Engineer: What is the target?

Analyst: Fumarylacetoacetase from a fungus of uncertain classification, possibly just one domain of it. The site is mostly helical, with neighbouring loops. All structures and outcomes here are computed, not measured.

Engineer: The target sequence is: MKSFIEVPSDSHFPIQNLPFGIFSTEDVPTPRVGVAIGSQILDLPVIAPLFEEKVPELKNPLSVFSQSTLNTFMSLGRPVWQATRKFLQEILADHNPLLRDNIELRRQAFVPQKIAKMHLPASIGDYTDFYASKEHA

The starting minibinder is: GKFSKKQEKQIREFLTLYGSFMVDMWKDPGEDITEEDYKLIEKKVDEFIKEENEKLSKGKPPAIIFDENGKMYNNEEVLKLFDNQ

Co-folded model of the target and the binder:
Amino acid sequence: MKSFIEVPSDSHFPIQNLPFGIFSTEDVPTPRVGVAIGSQILDLPVIAPLFEEKVPELKNPLSVFSQSTLNTFMSLGRPVWQATRKFLQEILADHNPLLRDNIELRRQAFVPQKIAKMHLPASIGDYTDFYASKEHA
Amino acid sequence: GKFSKKQEKQIREFLTLYGSFMVDMWKDPGEDITEEDYKLIEKKVDEFIKEENEKLSKGKPPAIIFDENGKMYNNEEVLKLFDNQ
Repeated sequence: MKSFIEVPSDSHFPIQNLPFGIFSTEDVPTPRVGVAIGSQILDLPVIAPLFEEKVPELKNPLSVFSQSTLNTFMSLGRPVWQATRKFLQEILADHNPLLRDNIELRRQAFVPQKIAKMHLPASIGDYTDFYASKEHA
Repeated sequence: GKFSKKQEKQIREFLTLYGSFMVDMWKDPGEDITEEDYKLIEKKVDEFIKEENEKLSKGKPPAIIFDENGKMYNNEEVLKLFDNQ
């Protein structure tokens, strides 16, 4: 399978992998879910409407992908993870016009990895305050 | 000290979920998580918990803990447990 997004032959992010992560940019500092493809990040909240009715296993895709960690997405279980990746591979394929030919959406949805800030994918609390408090419990 | 039974259960449940998610991300579409994969995840979780209990017995802070309401607190050490080198 080939993508309409350029993927160098030595890339760690071919259309076959599509690893999930949490990212932000200077322009949009709110951390959110994305997937890596080639040298780009696909901004999942931006394309969330494309999931409607197409991935019934994933309820409320905008809400799920707008989280600052992957905890919610992970909690939905493996059938949802697999269905989501399968759908993403389908819309990234070079023969699928749904995203390929939506020029405005493509321009908004693809972010160069080079300008992205990557965040930890799971929750981090204020660890020091919690541990000190537990000593008195 | 060492983790309570409740804490150990919560930690094991989270790490198993996170480990399964990380392993699934490296699979090809349609490829299942195997029994061998689950055994590796379980082994990593068991070793992590053992190491954490040793830290607690020496008065050192754990890398992960849950409060009374089930809120998780962790450091980066937890998230690197299943990193692909």

How do they meet?

Analyst: The binder's first helix lies against target M74 and W81, while its later loops, strands and third helix meet the stretch from target L120 to Y131.

Engineer: What's your view: does P29N/I33D push predicted affinity up or down?

Analyst: Neither, it seems, so the parent sequence stays. Binder N29 hydrogen-bonds to target Q89, where proline only packed. But D33 mostly loses isoleucine's contact with target R78, and binder D32 loses its salt bridge there. Gains and losses may cancel.

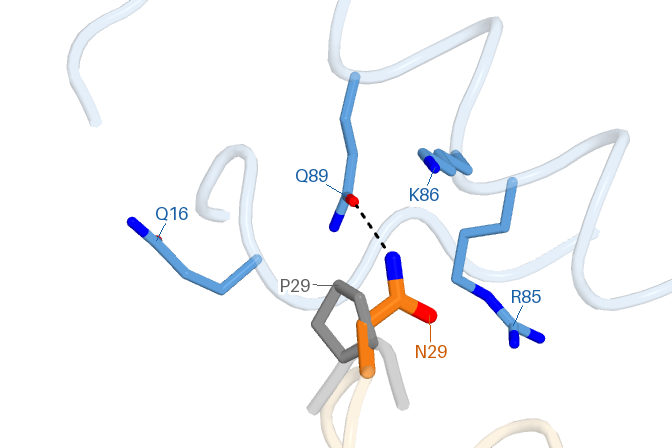
P29N beside target Q16, R85, K86 and Q89, with the old side chain gray, the new orange and target residues blue. Dashes in these pictures mark polar contacts in a single prediction; the text follows the consensus of the predictions, so the two can differ.

Engineer: M25F/Y73R: keep or toss?

Analyst: Toss; predicted binding worsens, with no reliable pose. Binder M25 lay against target P19 and F20, and binder Y73 against target G125, D126 and F130. A rigid ring may not fit the first spot, or arginine the second.

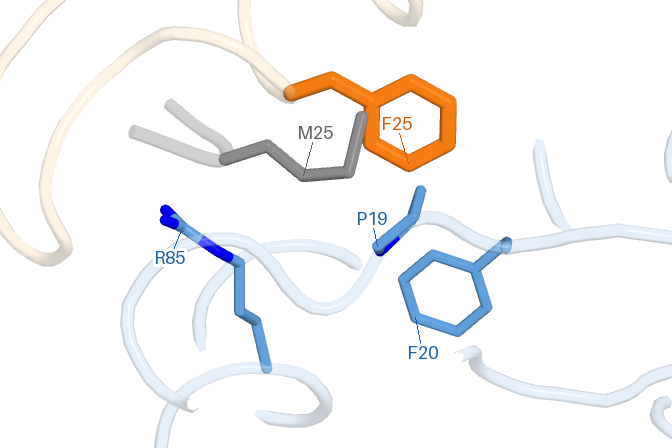
M25F with target P19, F20 and R85.

Engineer: Does F21I/K60G make the binder bind better?

Analyst: No, it is predicted to bind far worse, and its placement is uncertain. Binder F21 nestled among target F20, L70, F73, M74 and W81, a hydrophobic pocket isoleucine may underfill. Binder K60 had a backbone hydrogen bond with target Y131, so either mutation could matter.

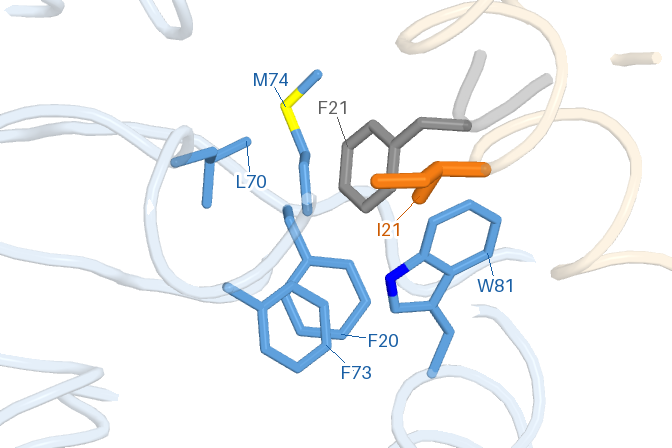
F21I among target F20, L70, F73, M74 and W81.

Engineer: Does P62D favour binding or disfavour it?

Analyst: It strongly disfavours it in the prediction, leaving no convincing pose. Binder P62 rested on target Y131 and made a backbone hydrogen bond with Y127. Aspartate probably loosens the loop and puts charge against an aromatic surface.

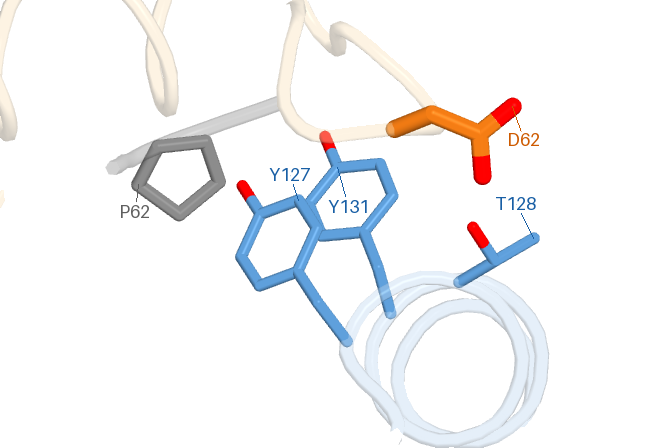
P62D overlaid on the earlier pose, with target Y127, T128 and Y131.

Engineer: Would D24F/N75F raise or lower affinity?

Analyst: Raise it, by prediction, and this becomes the parent sequence. Binder position 24 gives up its salt bridge with target R78, but the ring lies against W81, Q82 and R85, keeping the backbone hydrogen bond to R85. In the shifted pose, binder D32 hydrogen-bonds to target Q82. Position 75 makes no lasting contact, so F24 is the likelier contributor, though it isn't isolated.

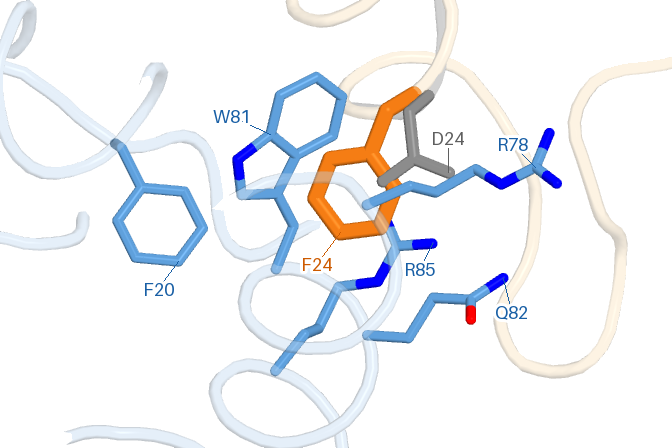
D24F with target R78, W81, Q82 and R85.

Engineer: Keep or toss S20A/I33D?

Analyst: Toss; modelled binding worsens. Binder A20 loses serine's contact with target W81, and D33 only grazes target R78, where isoleucine packed and made a backbone hydrogen bond. Opposite charge apparently doesn't replace that fit, though the two mutations aren't separated.

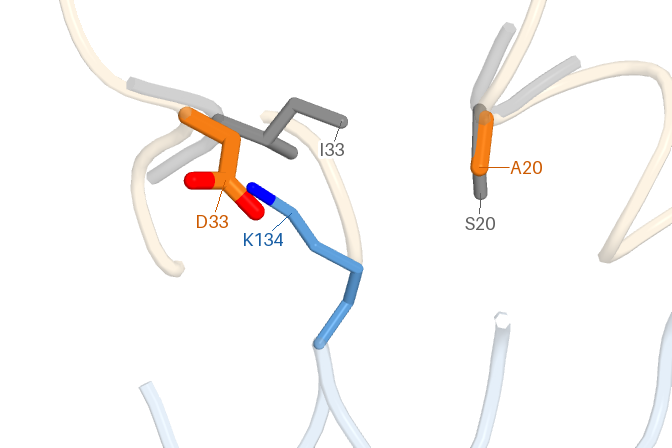
I33D and S20A near target K134, with the old binder overlaid on the new pose.

Engineer: Quick question: does F14Y/D32T help?

Analyst: No, predicted binding is worse, in a different pose. Binder F14 only brushed target S123, and tyrosine now meets L120 and P121. But binder T32 loses both the salt bridge to target R78 and the hydrogen bond to Q82, which may outweigh that.

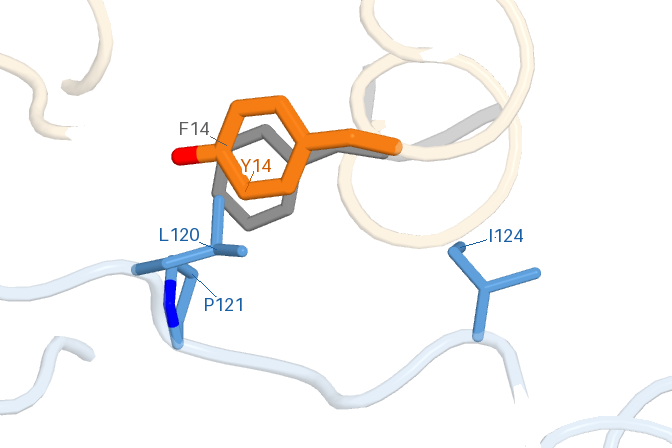
F14Y with target L120, P121 and I124, the old binder overlaid on the new pose.

Engineer: Is Y18N favourable or unfavourable?

Analyst: Very unfavourable in the model, which cannot place this variant confidently. Binder Y18 covered target M74 and A122. Small, polar asparagine probably can't span that nonpolar surface.

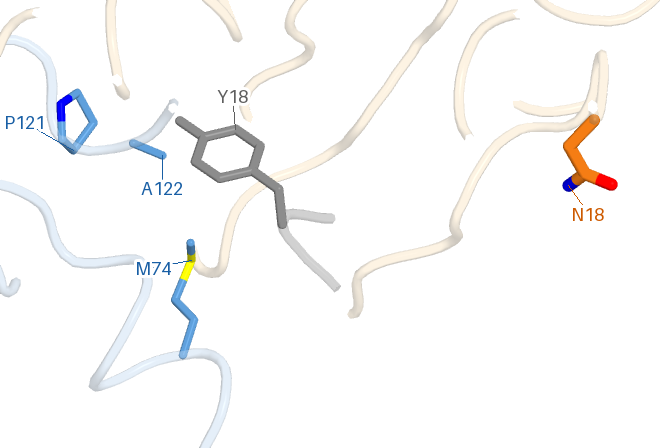
Y18N overlaid on the earlier pose, with target M74, P121 and A122.

Engineer: Which way does F21L/D32R move affinity?

Analyst: Far down, by prediction, with no trustworthy pose. Leucine lacks the ring that binder F21 set among the target's aromatics, and binder R32 would face target R78 with like charge, replacing a salt bridge. Either could be responsible.

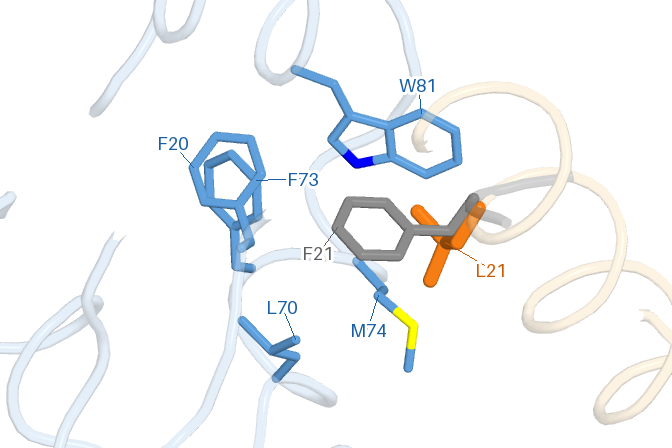
F21L overlaid on the earlier pose, with target F20, L70, F73, M74 and W81.

Engineer: L17Y/F21L: worth keeping?

Analyst: No; computed binding falls sharply and the pose is unresolved. Binder L17 sat against target M74 and W81, where tyrosine may be too bulky. Moving a ring one helical turn away doesn't appear to compensate for removing F21.

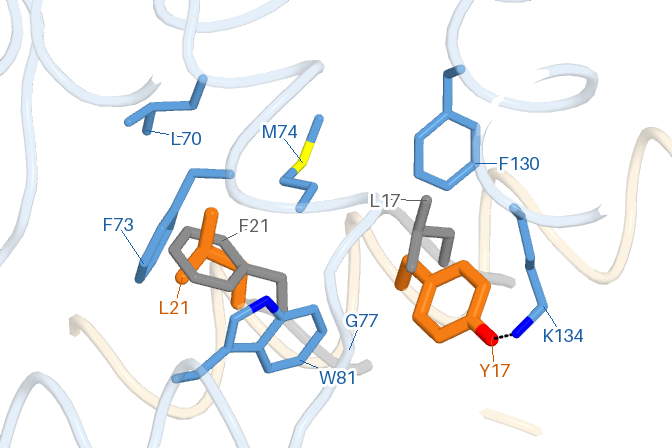
F21L and L17Y with target L70, F73, M74 and W81.

Engineer: Does P29N alone improve binding?

Analyst: Yes, predicted binding goes up, giving a new parent sequence. Binder P29 packed against target Q16 and Q89, whereas asparagine merely skims Q16 and N17, so contacts don't explain the gain. Perhaps a freer loop permits the shift in pose.

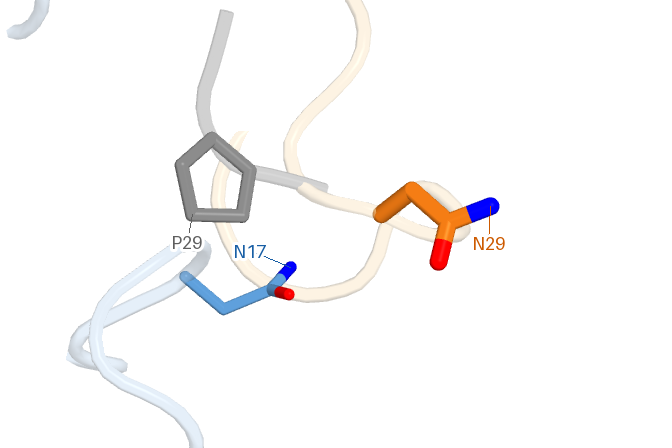
P29N near target N17, with the old binder overlaid on the new pose.

Engineer: Does L17F work for binding or against it?

Analyst: Strongly against, the prediction says. Binder F17 keeps leucine's contacts with target M74 and W81 and adds S75, A132 and E135, but binder S20 leaves W81 and F14 leaves target S123. The larger ring may disturb how the helix sits, despite touching more.

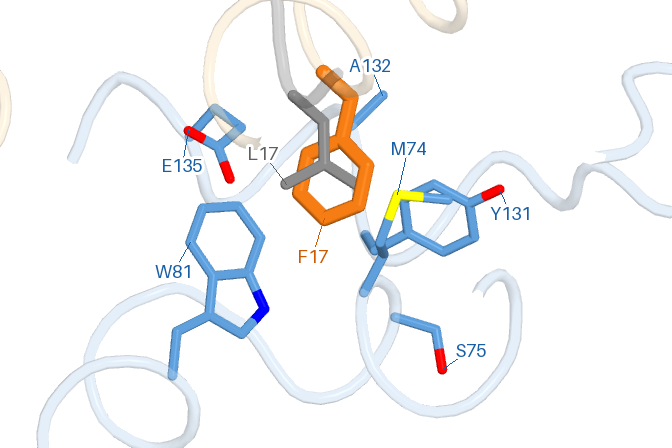
L17F with target M74, S75, W81, A132 and E135.

Engineer: Your opinion on M22R/N29E: up or down?

Analyst: Down, as modelled. Binder M22 had no lasting contact, while arginine hydrogen-bonds to target N17 and lies against P19. Binder E29 just grazes target Q82. The pose shifts and binder D32 loses its salt bridge with target R78, possibly costing more than arginine adds.

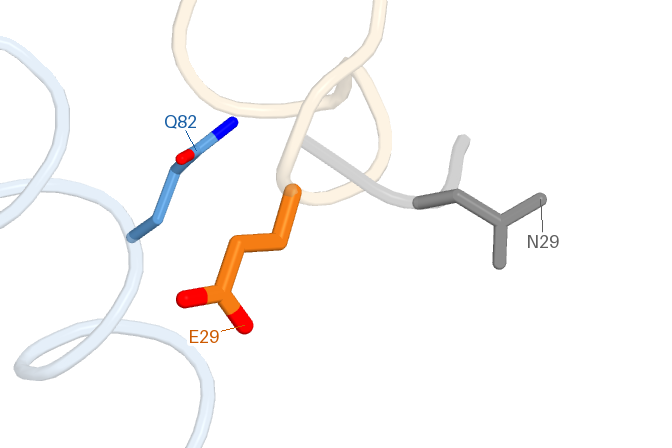
N29E near target Q82, with the old binder overlaid on the new pose.

Engineer: And L17F/M72L, keep or toss?

Analyst: Toss; predicted binding is much worse. Binder position 72 touches target I124 as either residue. Binder F17 reaches target F130, and S20 again leaves target W81. This resembles L17F alone, suggesting the ring is the problem.

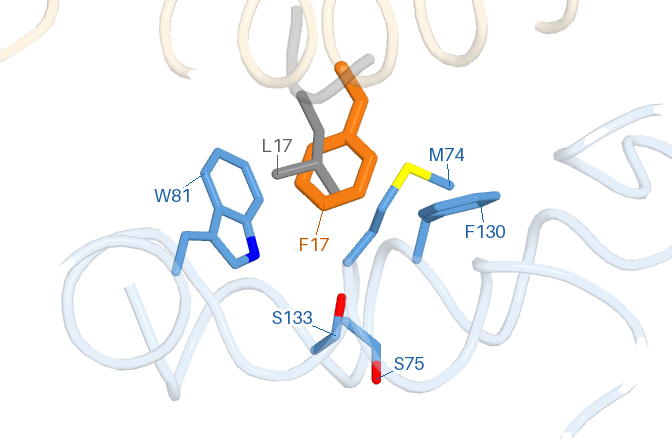
L17F with target M74, S75, W81 and F130.

Engineer: Does F14M/F21D bind any better?

Analyst: No, far worse by prediction, with no dependable pose. Binder F14 lay against target S123 and I124, which methionine may cover less well. The likelier cause is binder D21, which would bury a charge in the hydrophobic pocket.

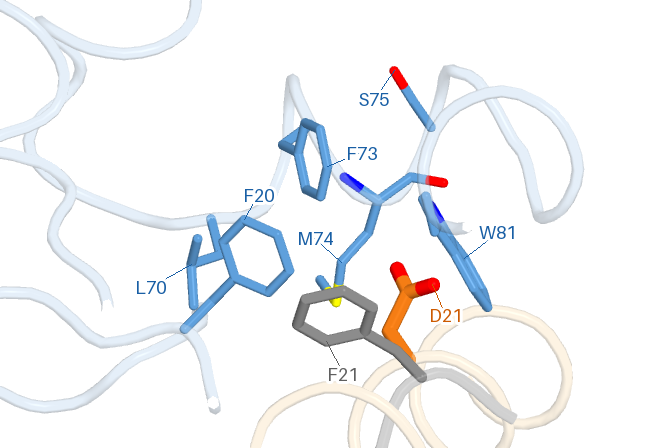
F21D overlaid on the earlier pose, with target F20, L70, F73, M74 and W81.

Engineer: Does L17F/S20D favour binding?

Analyst: It disfavours predicted binding, though less than L17F alone. Binder D20 keeps serine's contact with target W81 and adds a salt bridge to R78, which may soften the loss. But binder F17 leaves W81, and D32 loses its own bridge to R78.

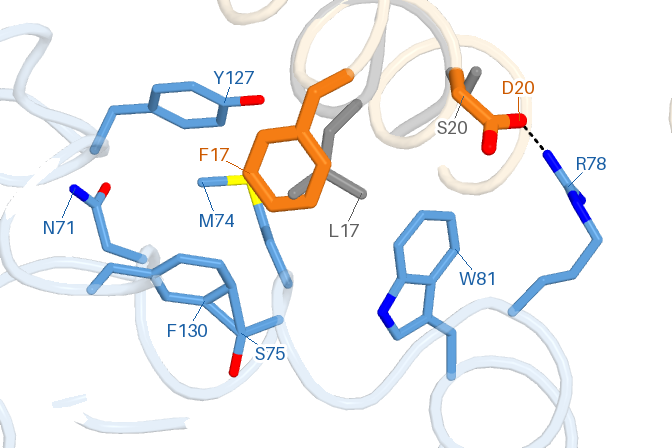
L17F and S20D with target M74, S75, R78, W81 and F130.

Engineer: Does F24L/E76R send affinity up or down?

Analyst: Well down, in the prediction. Binder L24 touches target R78, W81 and Q82 but loses the ring's contact with R85 and the backbone hydrogen bond there. Binder R76 loses glutamate's contact with target L120. Both ends of the interface seem to suffer.

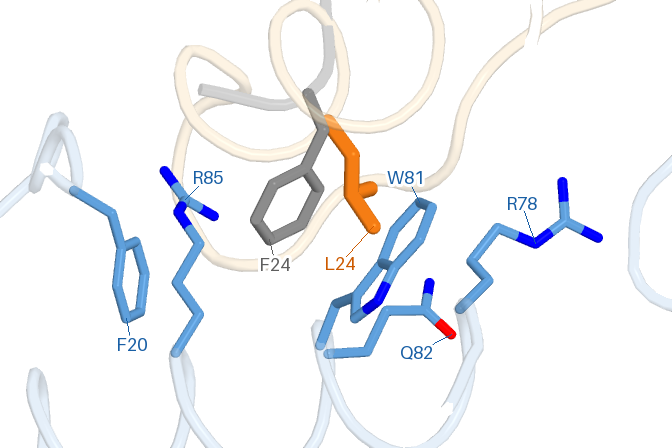
F24L with target R78, W81, Q82 and R85.

Engineer: D32E/F66Q: keep or toss?

Analyst: Keep; predicted binding improves, making this the parent sequence. Binder E32 holds the salt bridge to target R78 but drops the hydrogen bond to Q82. Binder position 66 has no lasting contact either way. Glutamate's reach may allow the shift that brings binder F14 to target A122, M25 to R85 and N29 to Q89, though neither mutation is isolated.

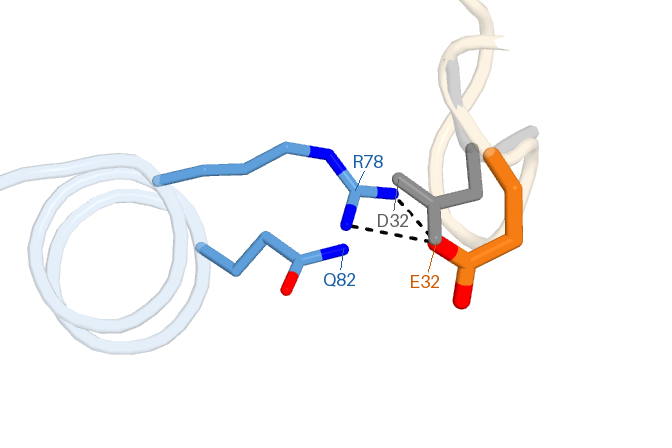
D32E with target R78 and Q82, the old binder overlaid on the new pose.

Engineer: Which design is best overall?

Analyst: That one, carrying D24F/P29N/D32E/F66Q/N75F. It is predicted to bind far better than the start, with a confident interface.

Its sequence is: GKFSKKQEKQIREFLTLYGSFMVFMWKDNGEEITEEDYKLIEKKVDEFIKEENEKLSKGKPPAIIQDENGKMYNFEEVLKLFDNQ

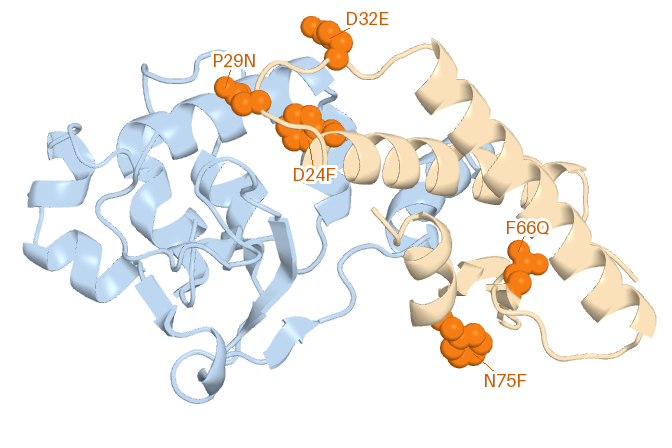
The final complex, target pale blue and binder pale orange, with side chains that differ from the start as orange spheres.

Engineer: So what does this target want?

Analyst: The predictions favour a hydrophobic first helix on the binder: F21 in the pocket around target F20, F73, M74 and W81, Y18 across M74 and A122, compact L17 against M74 and W81, and F24 along W81, Q82 and R85. In the following loop they favour asparagine over proline at 29, and an acid at 32 with isoleucine at 33 to meet target R78. Binder F14, M72, N74, E76 and L79 cover target L120 to G125.

They disfavour a ring at binder position 17, asparagine at 18 and aspartate at 62. Every variant replacing F21 also fares far worse, though each carries a second mutation. Extra contacts seem of little use when they unseat existing ones.